Client: The target is a SET domain-containing protein from Cordycipitaceae, or possibly one domain of it.

Target sequence: MDPAAALPTPPTTPVKTPSPTTTTTTTKAFVIRPSSTGGMGAYATRALAHNDVILEETPLLVVAERSHLFAALARLSRKRQTKALKLHASDHFKPGTPWLEAVWDTNSFATGVSRETGLFPIAARFNHACEPRDNIHWAYDAARRRLRLWVGAEEGIAEGEELKICYGRTKTPELLYRWYGFRCACGACEGLSDQEVDSFSVKW

Starting minibinder: DLEKEMKELKFYFEKLKEADKKGDDKEYDKYQKKHAKVYAIIEKNLDVVDEFLEKFGLTNEDWVEMYDIVQNYEHKEKKKQ

Folding the sequences together gives this model.
Amino acid sequence: MDPAAALPTPPTTPVKTPSPTTTTTTTKAFVIRPSSTGGMGAYATRALAHNDVILEETPLLVVAERSHLFAALARLSRKRQTKALKLHASDHFKPGTPWLEAVWDTNSFATGVSRETGLFPIAARFNHACEPRDNIHWAYDAARRRLRLWVGAEEGIAEGEELKICYGRTKTPELLYRWYGFRCACGACEGLSDQEVDSFSVKW
Amino acid sequence: DLEKEMKELKFYFEKLKEADKKGDDKEYDKYQKKHAKVYAIIEKNLDVVDEFLEKFGLTNEDWVEMYDIVQNYEHKEKKKQ
Repeated sequence: MDPAAALPTPPTTPVKTPSPTTTTTTTKAFVIRPSSTGGMGAYATRALAHNDVILEETPLLVVAERSHLFAALARLSRKRQTKALKLHASDHFKPGTPWLEAVWDTNSFATGVSRETGLFPIAARFNHACEPRDNIHWAYDAARRRLRLWVGAEEGIAEGEELKICYGRTKTPELLYRWYGFRCACGACEGLSDQEVDSFSVKW
Repeated sequence: DLEKEMKELKFYFEKLKEADKKGDDKEYDKYQKKHAKVYAIIEKNLDVVDEFLEKFGLTNEDWVEMYDIVQNYEHKEKKKQ
């Protein structure tokens, strides 16, 4: 099957969403900075407790289905349109793929309603770990129109630790590589060998 | 003044559409490069972008298409390196 012809679904949400944190802390729970393994990542700025909500993000754009993407983008203000268009996209899409489709497929989150997906520029900066190494869980709260990220690790998270989400429960290292362009090294999965990566490079 | 650049960007966009319709890949690649250089100048100021689109009767869809053309060019150039 041609991977480009059968695009995978966006990441699915975790089963549970905790209640909002009622703390009065104004210090942001994480910072986005360069990762030691390349790229960007989210890192705890302080110790975080299990169920702490660390991000509630309003979507930049939500579409009921992928075919609505271009029209929906065109209706945004220039500033918001530019923000969406400048998001990173995987280099693994075949040549000639419209850039907006690449951005969407790399960065969008499922809302949990049919084929609906949304774009969340801050949450898109979180790197992946396979279960159970995803110390941050996420879900879209449709009633509040917010993507919620919260601490899933029962022991909490230490200051300086990288915050990682699971992009999808059924995503194998091969699927992660094909769709997001990275070799998973989370420690919960076996990742990909150099030979396996080399075998994929002849598919175009 | 960016009036010259706006005219050039419009002209290159039109040439790209013509080359695409004819399937003339060589001409498309030529104007794609020129388009990308001028696009980079205009996109720096969003008020200028809005002025450009209004002045030449272009839509937000046209602007998204121009951006797509530029990103595909830059992606192709990265692969050559």

Consultant: Every structure and binding outcome here is a computer prediction, not a measurement.

Client: What would you expect Asn60 to Ile, in the binder's fourth helix, to do to binding?

Consultant: Probably weaken it. Neither this mutant nor the starting design settles into a reliable pose, so contacts can't say why.

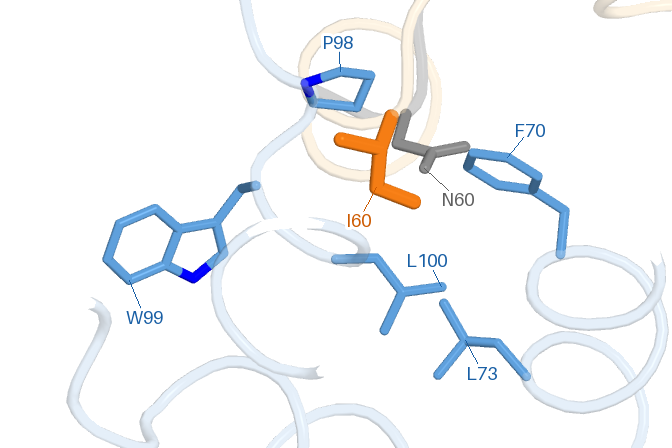
Asn60 to Ile near target Phe70 and Trp99, with the old binder overlaid on the new pose: old side chain gray, new orange, target blue. Each close-up shows one of several predicted models, with close polar atoms joined by dashes; the description keeps to bonds found in a majority of the models.

Client: How would you describe the impact of Glu61 to Lys, Asp68 to Asn and Gln71 to Leu together?

Consultant: Negative, most likely. Two acidic groups and an amide leave the fourth helix, but with placement still uncertain, no one mutation can be blamed.

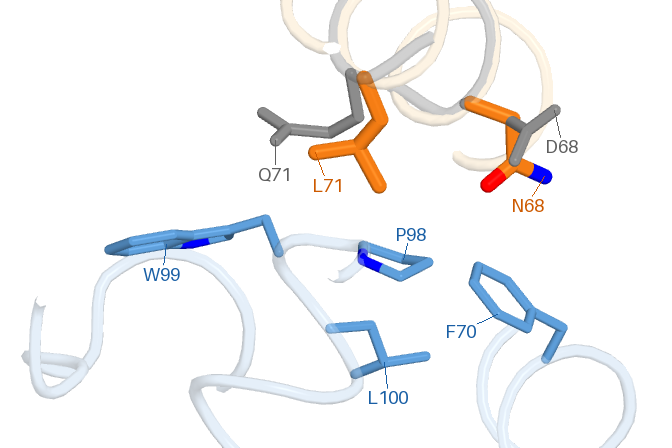
Asp68 to Asn and Gln71 to Leu near target Phe70 and Trp99, with the old binder overlaid on the new pose.

Client: How does the Val49 to Ala mutant compare with the best design so far?

Consultant: It is predicted to bind more weakly. This shortens a third-helix side chain, with no dependable pose to explain the loss. We keep the starting design.

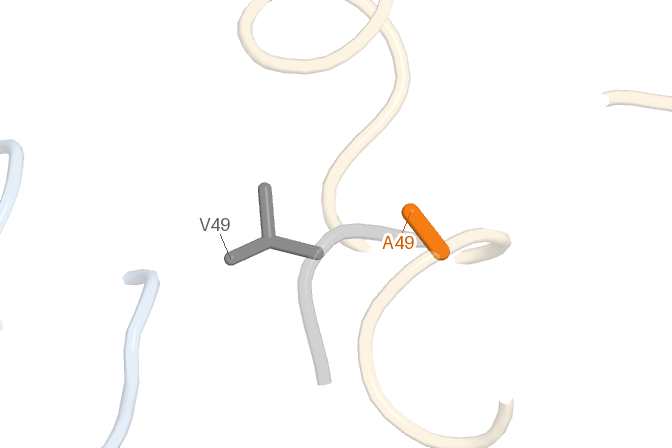
Val49 to Ala, with the old binder overlaid on the new pose and no target residue close enough to draw.

Client: What should Gln71 to Met do to binding?

Consultant: Probably strengthen it, so we keep it. A credible pose emerges, with Met71 against the target's Trp99. A flexible, nonpolar side chain plausibly suits that indole ring better than an amide does.

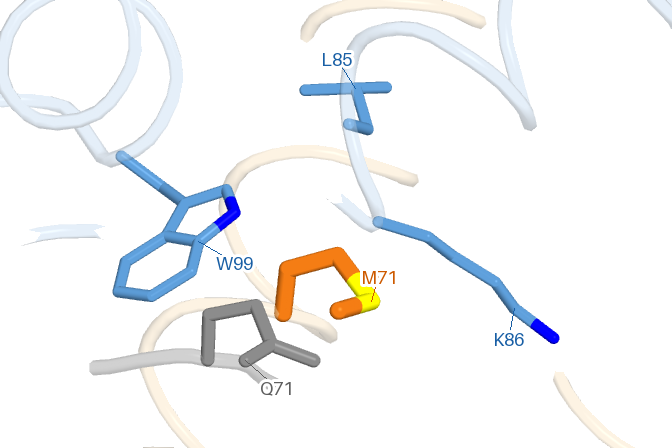
Gln71 to Met beside target Leu85, Lys86 and Trp99.

Client: And the impact of Met71 to Phe?

Consultant: Likely negative, so Met stays. Phe also rests on the target's Trp99, and binder Asn60 gains a hydrogen bond to the backbone of target Ala74. But binder Glu61, Tyr67 and Asp68 lose their packing on target Ala71, Thr82 and Phe70, respectively. The rigid ring may shift the helix.

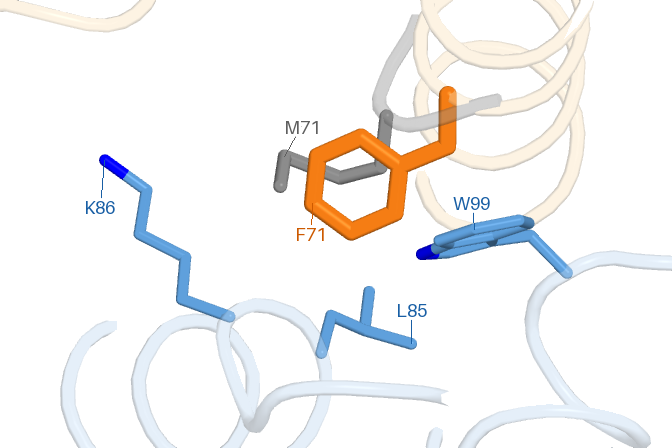
Met71 to Phe beside target Leu85, Lys86 and Trp99.

Client: How does His75 to Asp compare with the best design so far?

Consultant: Predicted binding is far weaker. His75, in the fourth helix, lies against the target's Asp91 and Trp99; with Asp, the pose becomes unreliable. Losing the ring or placing acid near acid may be costly in this design.

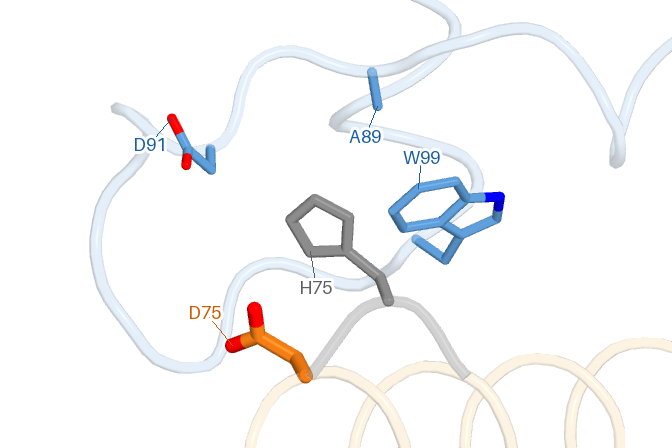
His75 to Asp near target Asp91 and Trp99.

Client: What would you expect from Leu53 to Lys, Glu61 to Gln and His75 to Gln?

Consultant: Probably much weaker binding, with no clear pose. Binder Leu53 originally grazes target Arg78, where Lys could be repelled. Binder Glu61's contact with target Ala71 and His75's with target Asp91 and Trp99 are also at stake, so the causes can't be separated.

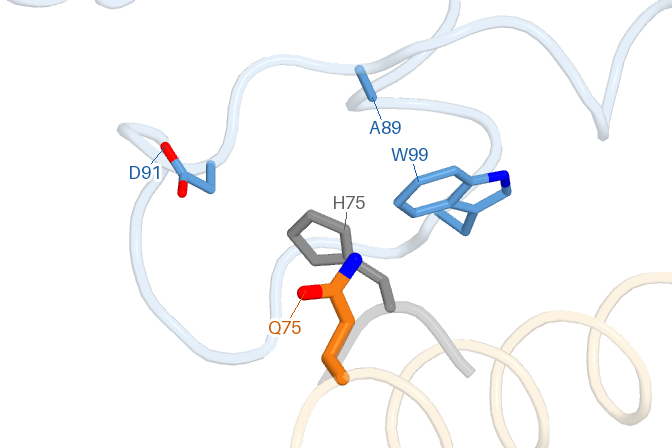
His75 to Gln near target Asp91 and Trp99.

Client: What is the impact of Glu65 to Asp?

Consultant: Strongly negative, most likely, and the pose turns uncertain. Glu65 only brushes the target's Phe70, which hardly explains it. Asp's poorer fit within helices might contribute.

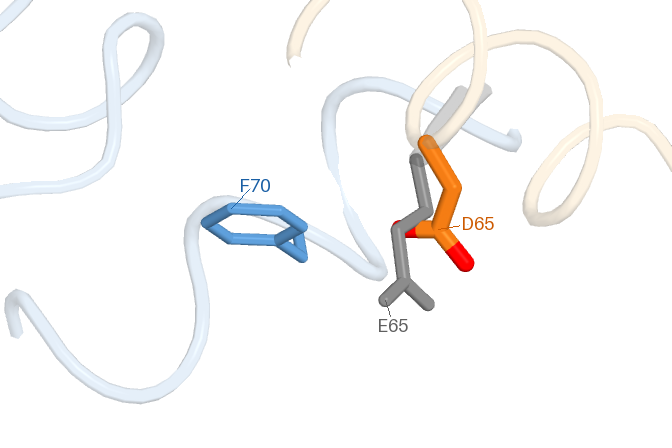
Glu65 to Asp near target Phe70.

Client: How does the Asp68 to Ile mutant compare?

Consultant: It is predicted to bind more weakly, without a trustworthy pose. Asp68 nestles against the target's Phe70, Pro98 and Trp99 and hydrogen-bonds to the backbone of Trp99 and Leu100. Ile's side chain cannot make those bonds.

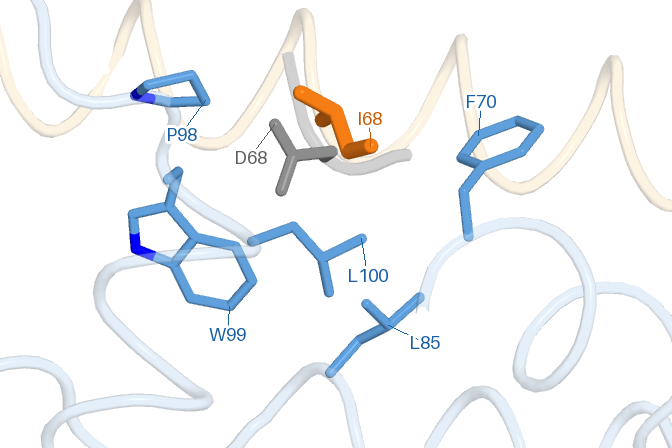
Asp68 to Ile among target Phe70, Pro98, Trp99 and Leu100.

Client: What would Asn72 to Gln do, if anything?

Consultant: Probably strengthen binding, and it carries forward. Asn72 skims the target's Thr97 and Trp99; the longer Gln also reaches Pro98. These contacts are light, so Gln's greater preference for helices may matter too.

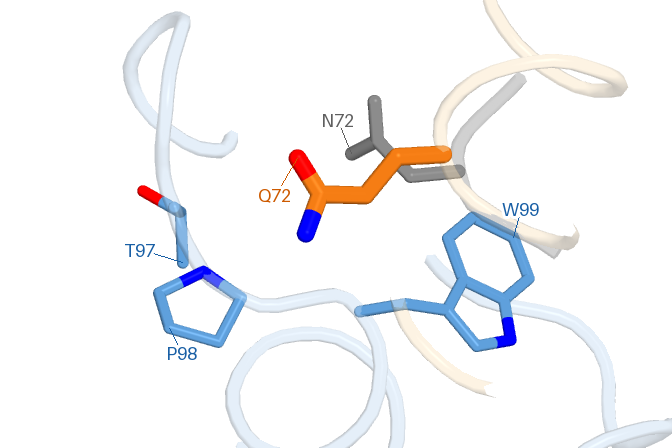
Asn72 to Gln beside target Thr97, Pro98 and Trp99.

Client: How would you describe the impact of Val49 to Leu, Glu61 to Asp and Glu74 to Ile?

Consultant: Very negative, most likely. Beforehand, binder Val49 leans on target Arg78, binder Glu61 on target Phe70 and Ala71, and binder Glu74 just reaches target Lys86. Afterward, no pose is reliable. Any of the three could be responsible.

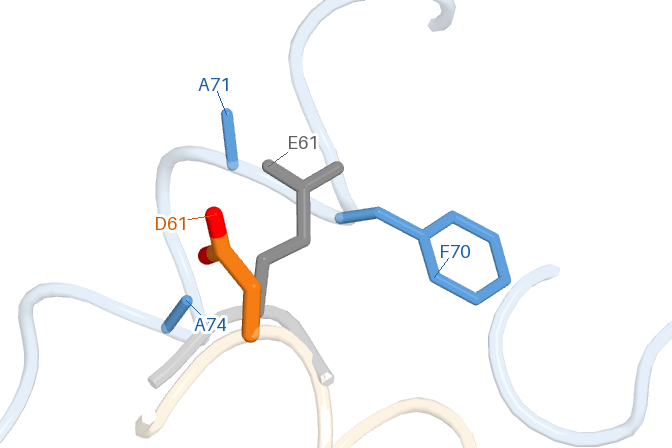
Glu61 to Asp near target Phe70, Ala71 and Ala74.

Client: How does Tyr67 to Met compare with the best design so far?

Consultant: It is predicted to bind more tightly, so we adopt it. Met keeps Tyr's contacts with the target's Thr82 and Leu85 and adds Gln81, although binder Glu61 slips off target Ala71. A slimmer, flexible chain may fit better along this target helix.

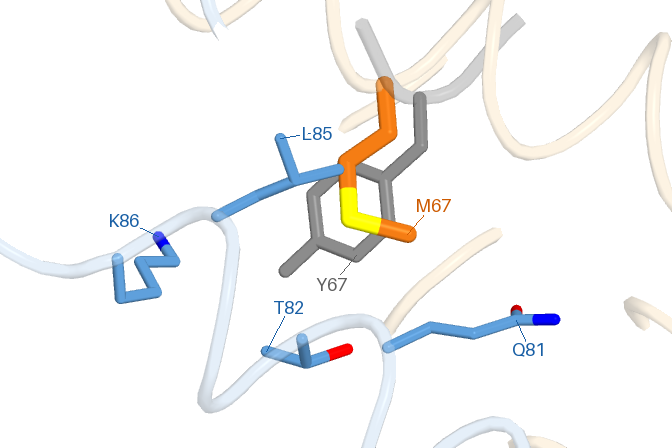
Tyr67 to Met against target Gln81, Thr82 and Leu85.

Client: What would you expect from Asn60 to Asp, Glu65 to Leu and His75 to Asp?

Consultant: Probably stronger binding, and all three stay. Binder position 60 remains on target Ala74, while its hydrogen bond to target Arg78 becomes a salt bridge. Leu65 lightly touches target Phe70, where Glu has no steady contact in the preceding design. Asp75 keeps target Trp99 but loses Asp91. None earns individual credit, and since His75 to Asp alone is predicted to hurt an earlier design, context evidently matters.

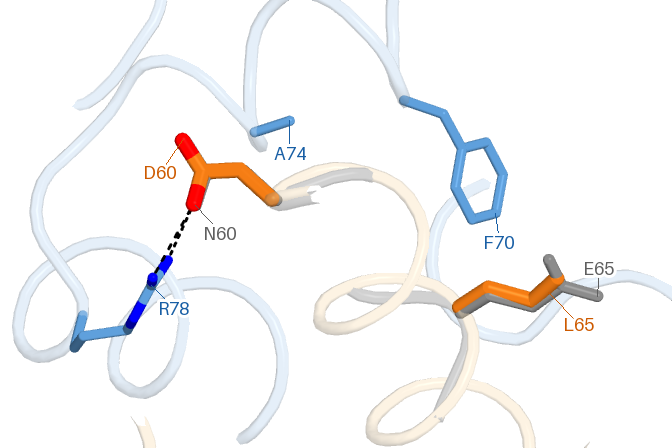
Asn60 to Asp and Glu65 to Leu near target Phe70, Ala74 and Arg78.

Client: And the impact of Asp68 to Leu?

Consultant: Likely very negative. Leu contacts the target's Phe70, Leu85 and Leu100, but gives up Pro98, Trp99 and the backbone hydrogen bonds. Elsewhere, binder Glu43 gains a salt bridge to target Lys86 and binder Val49 meets target Arg78, while binder Val64 and Lys79 leave target Gln81 and Asp91. The helix seems to move without its polar anchor.

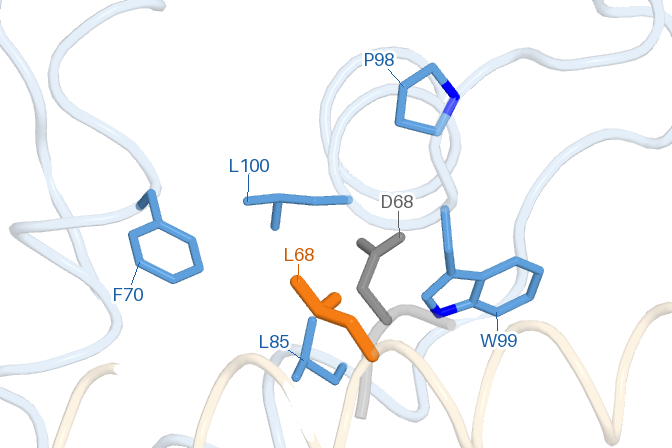
Asp68 to Leu among target Phe70, Leu85, Trp99 and Leu100.

Client: How does the Asp60 to Ser mutant compare?

Consultant: It is predicted to bind about as well, so Asp stays. Ser still sits on the target's Ala74, and replaces the salt bridge with hydrogen bonds to Arg78, Gln81 and Ala74's backbone. These apparently make up for the charge.

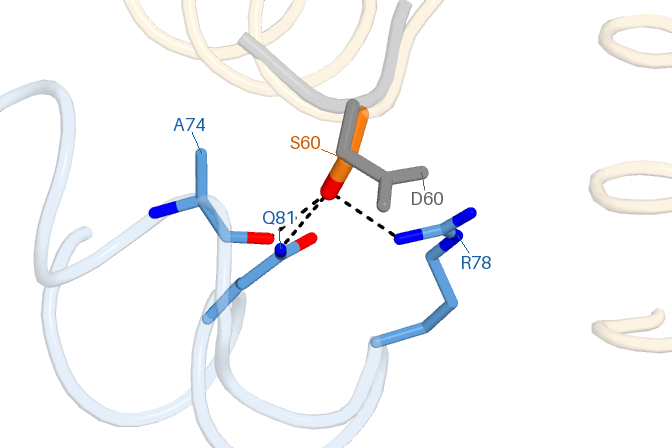
Asp60 to Ser beside target Ala74, Arg78 and Gln81.

Client: What would Asp75 to Ser do to binding?

Consultant: Probably nothing much, and we retain Asp. Both rest against the target's Trp99, suggesting that this contact needs no negative charge.

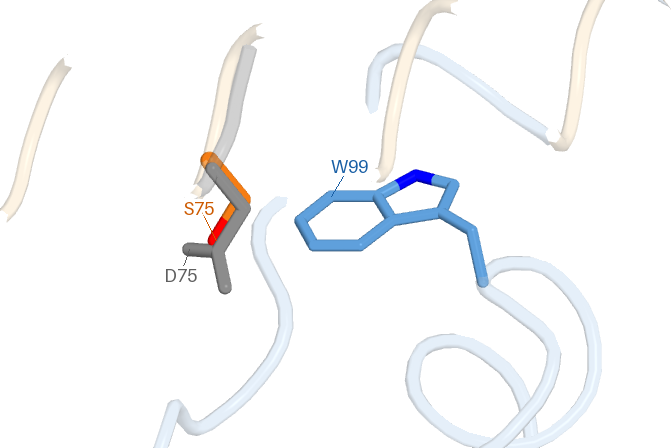
Asp75 to Ser beside target Trp99.

Client: What is the impact of Asp68 to Ile in the current design?

Consultant: Strongly negative, most likely. Ile touches the target's Phe70, Trp99 and Leu100, but loses Pro98 and the backbone hydrogen bonds. As with Leu, hydrophobic contact seems a poor substitute.

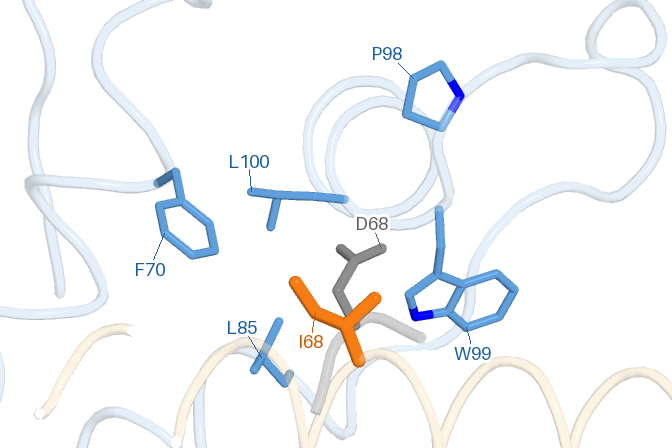
Asp68 to Ile among target Phe70, Pro98, Trp99 and Leu100.

Client: Which design is best overall?

Consultant: The one carrying Asn60 to Asp, Glu65 to Leu, Tyr67 to Met, Gln71 to Met, Asn72 to Gln and His75 to Asp. It has a confidently modelled interface and is predicted to bind far better than the start.

Final sequence: DLEKEMKELKFYFEKLKEADKKGDDKEYDKYQKKHAKVYAIIEKNLDVVDEFLEKFGLTDEDWVLMMDIVMQYEDKEKKKQ

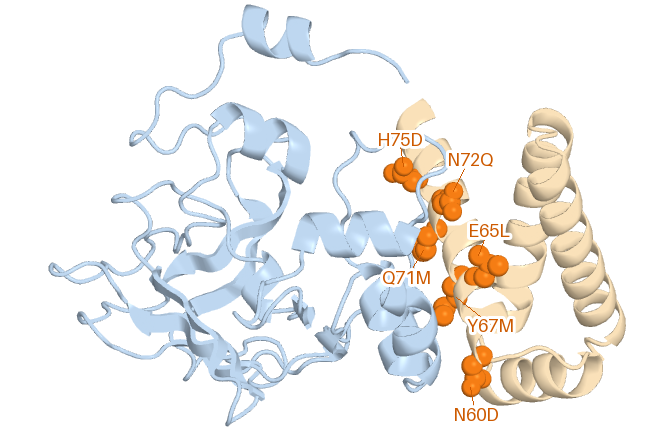
The final complex, target pale blue and binder pale orange, with side chains that differ from the start as orange spheres.

Client: What does this target want from a binder?

Consultant: The predictions favor a helix, here the binder's fourth, spanning the target's surface from Ala74 to Trp99. They favor Asp at binder position 68, hydrogen-bonding to the backbone of target Trp99 and Leu100. Flexible, nonpolar Met suits position 67, against target Gln81, Thr82 and Leu85, and position 71, against target Lys86 and Trp99. Binder Glu61 and Val64 cover target Phe70 and Ala74.

Around target Arg78, the model places binder Leu46 and Asp50 and accepts a small polar residue, Asp or Ser, at 60. Beside target Trp99, it prefers Gln to Asn at binder position 72 and, in the final design, tolerates Asp or Ser at 75.

The predictions argue against aromatic rings at binder positions 67 and 71, Asp at 65 and, above all, a hydrophobic replacement for Asp68.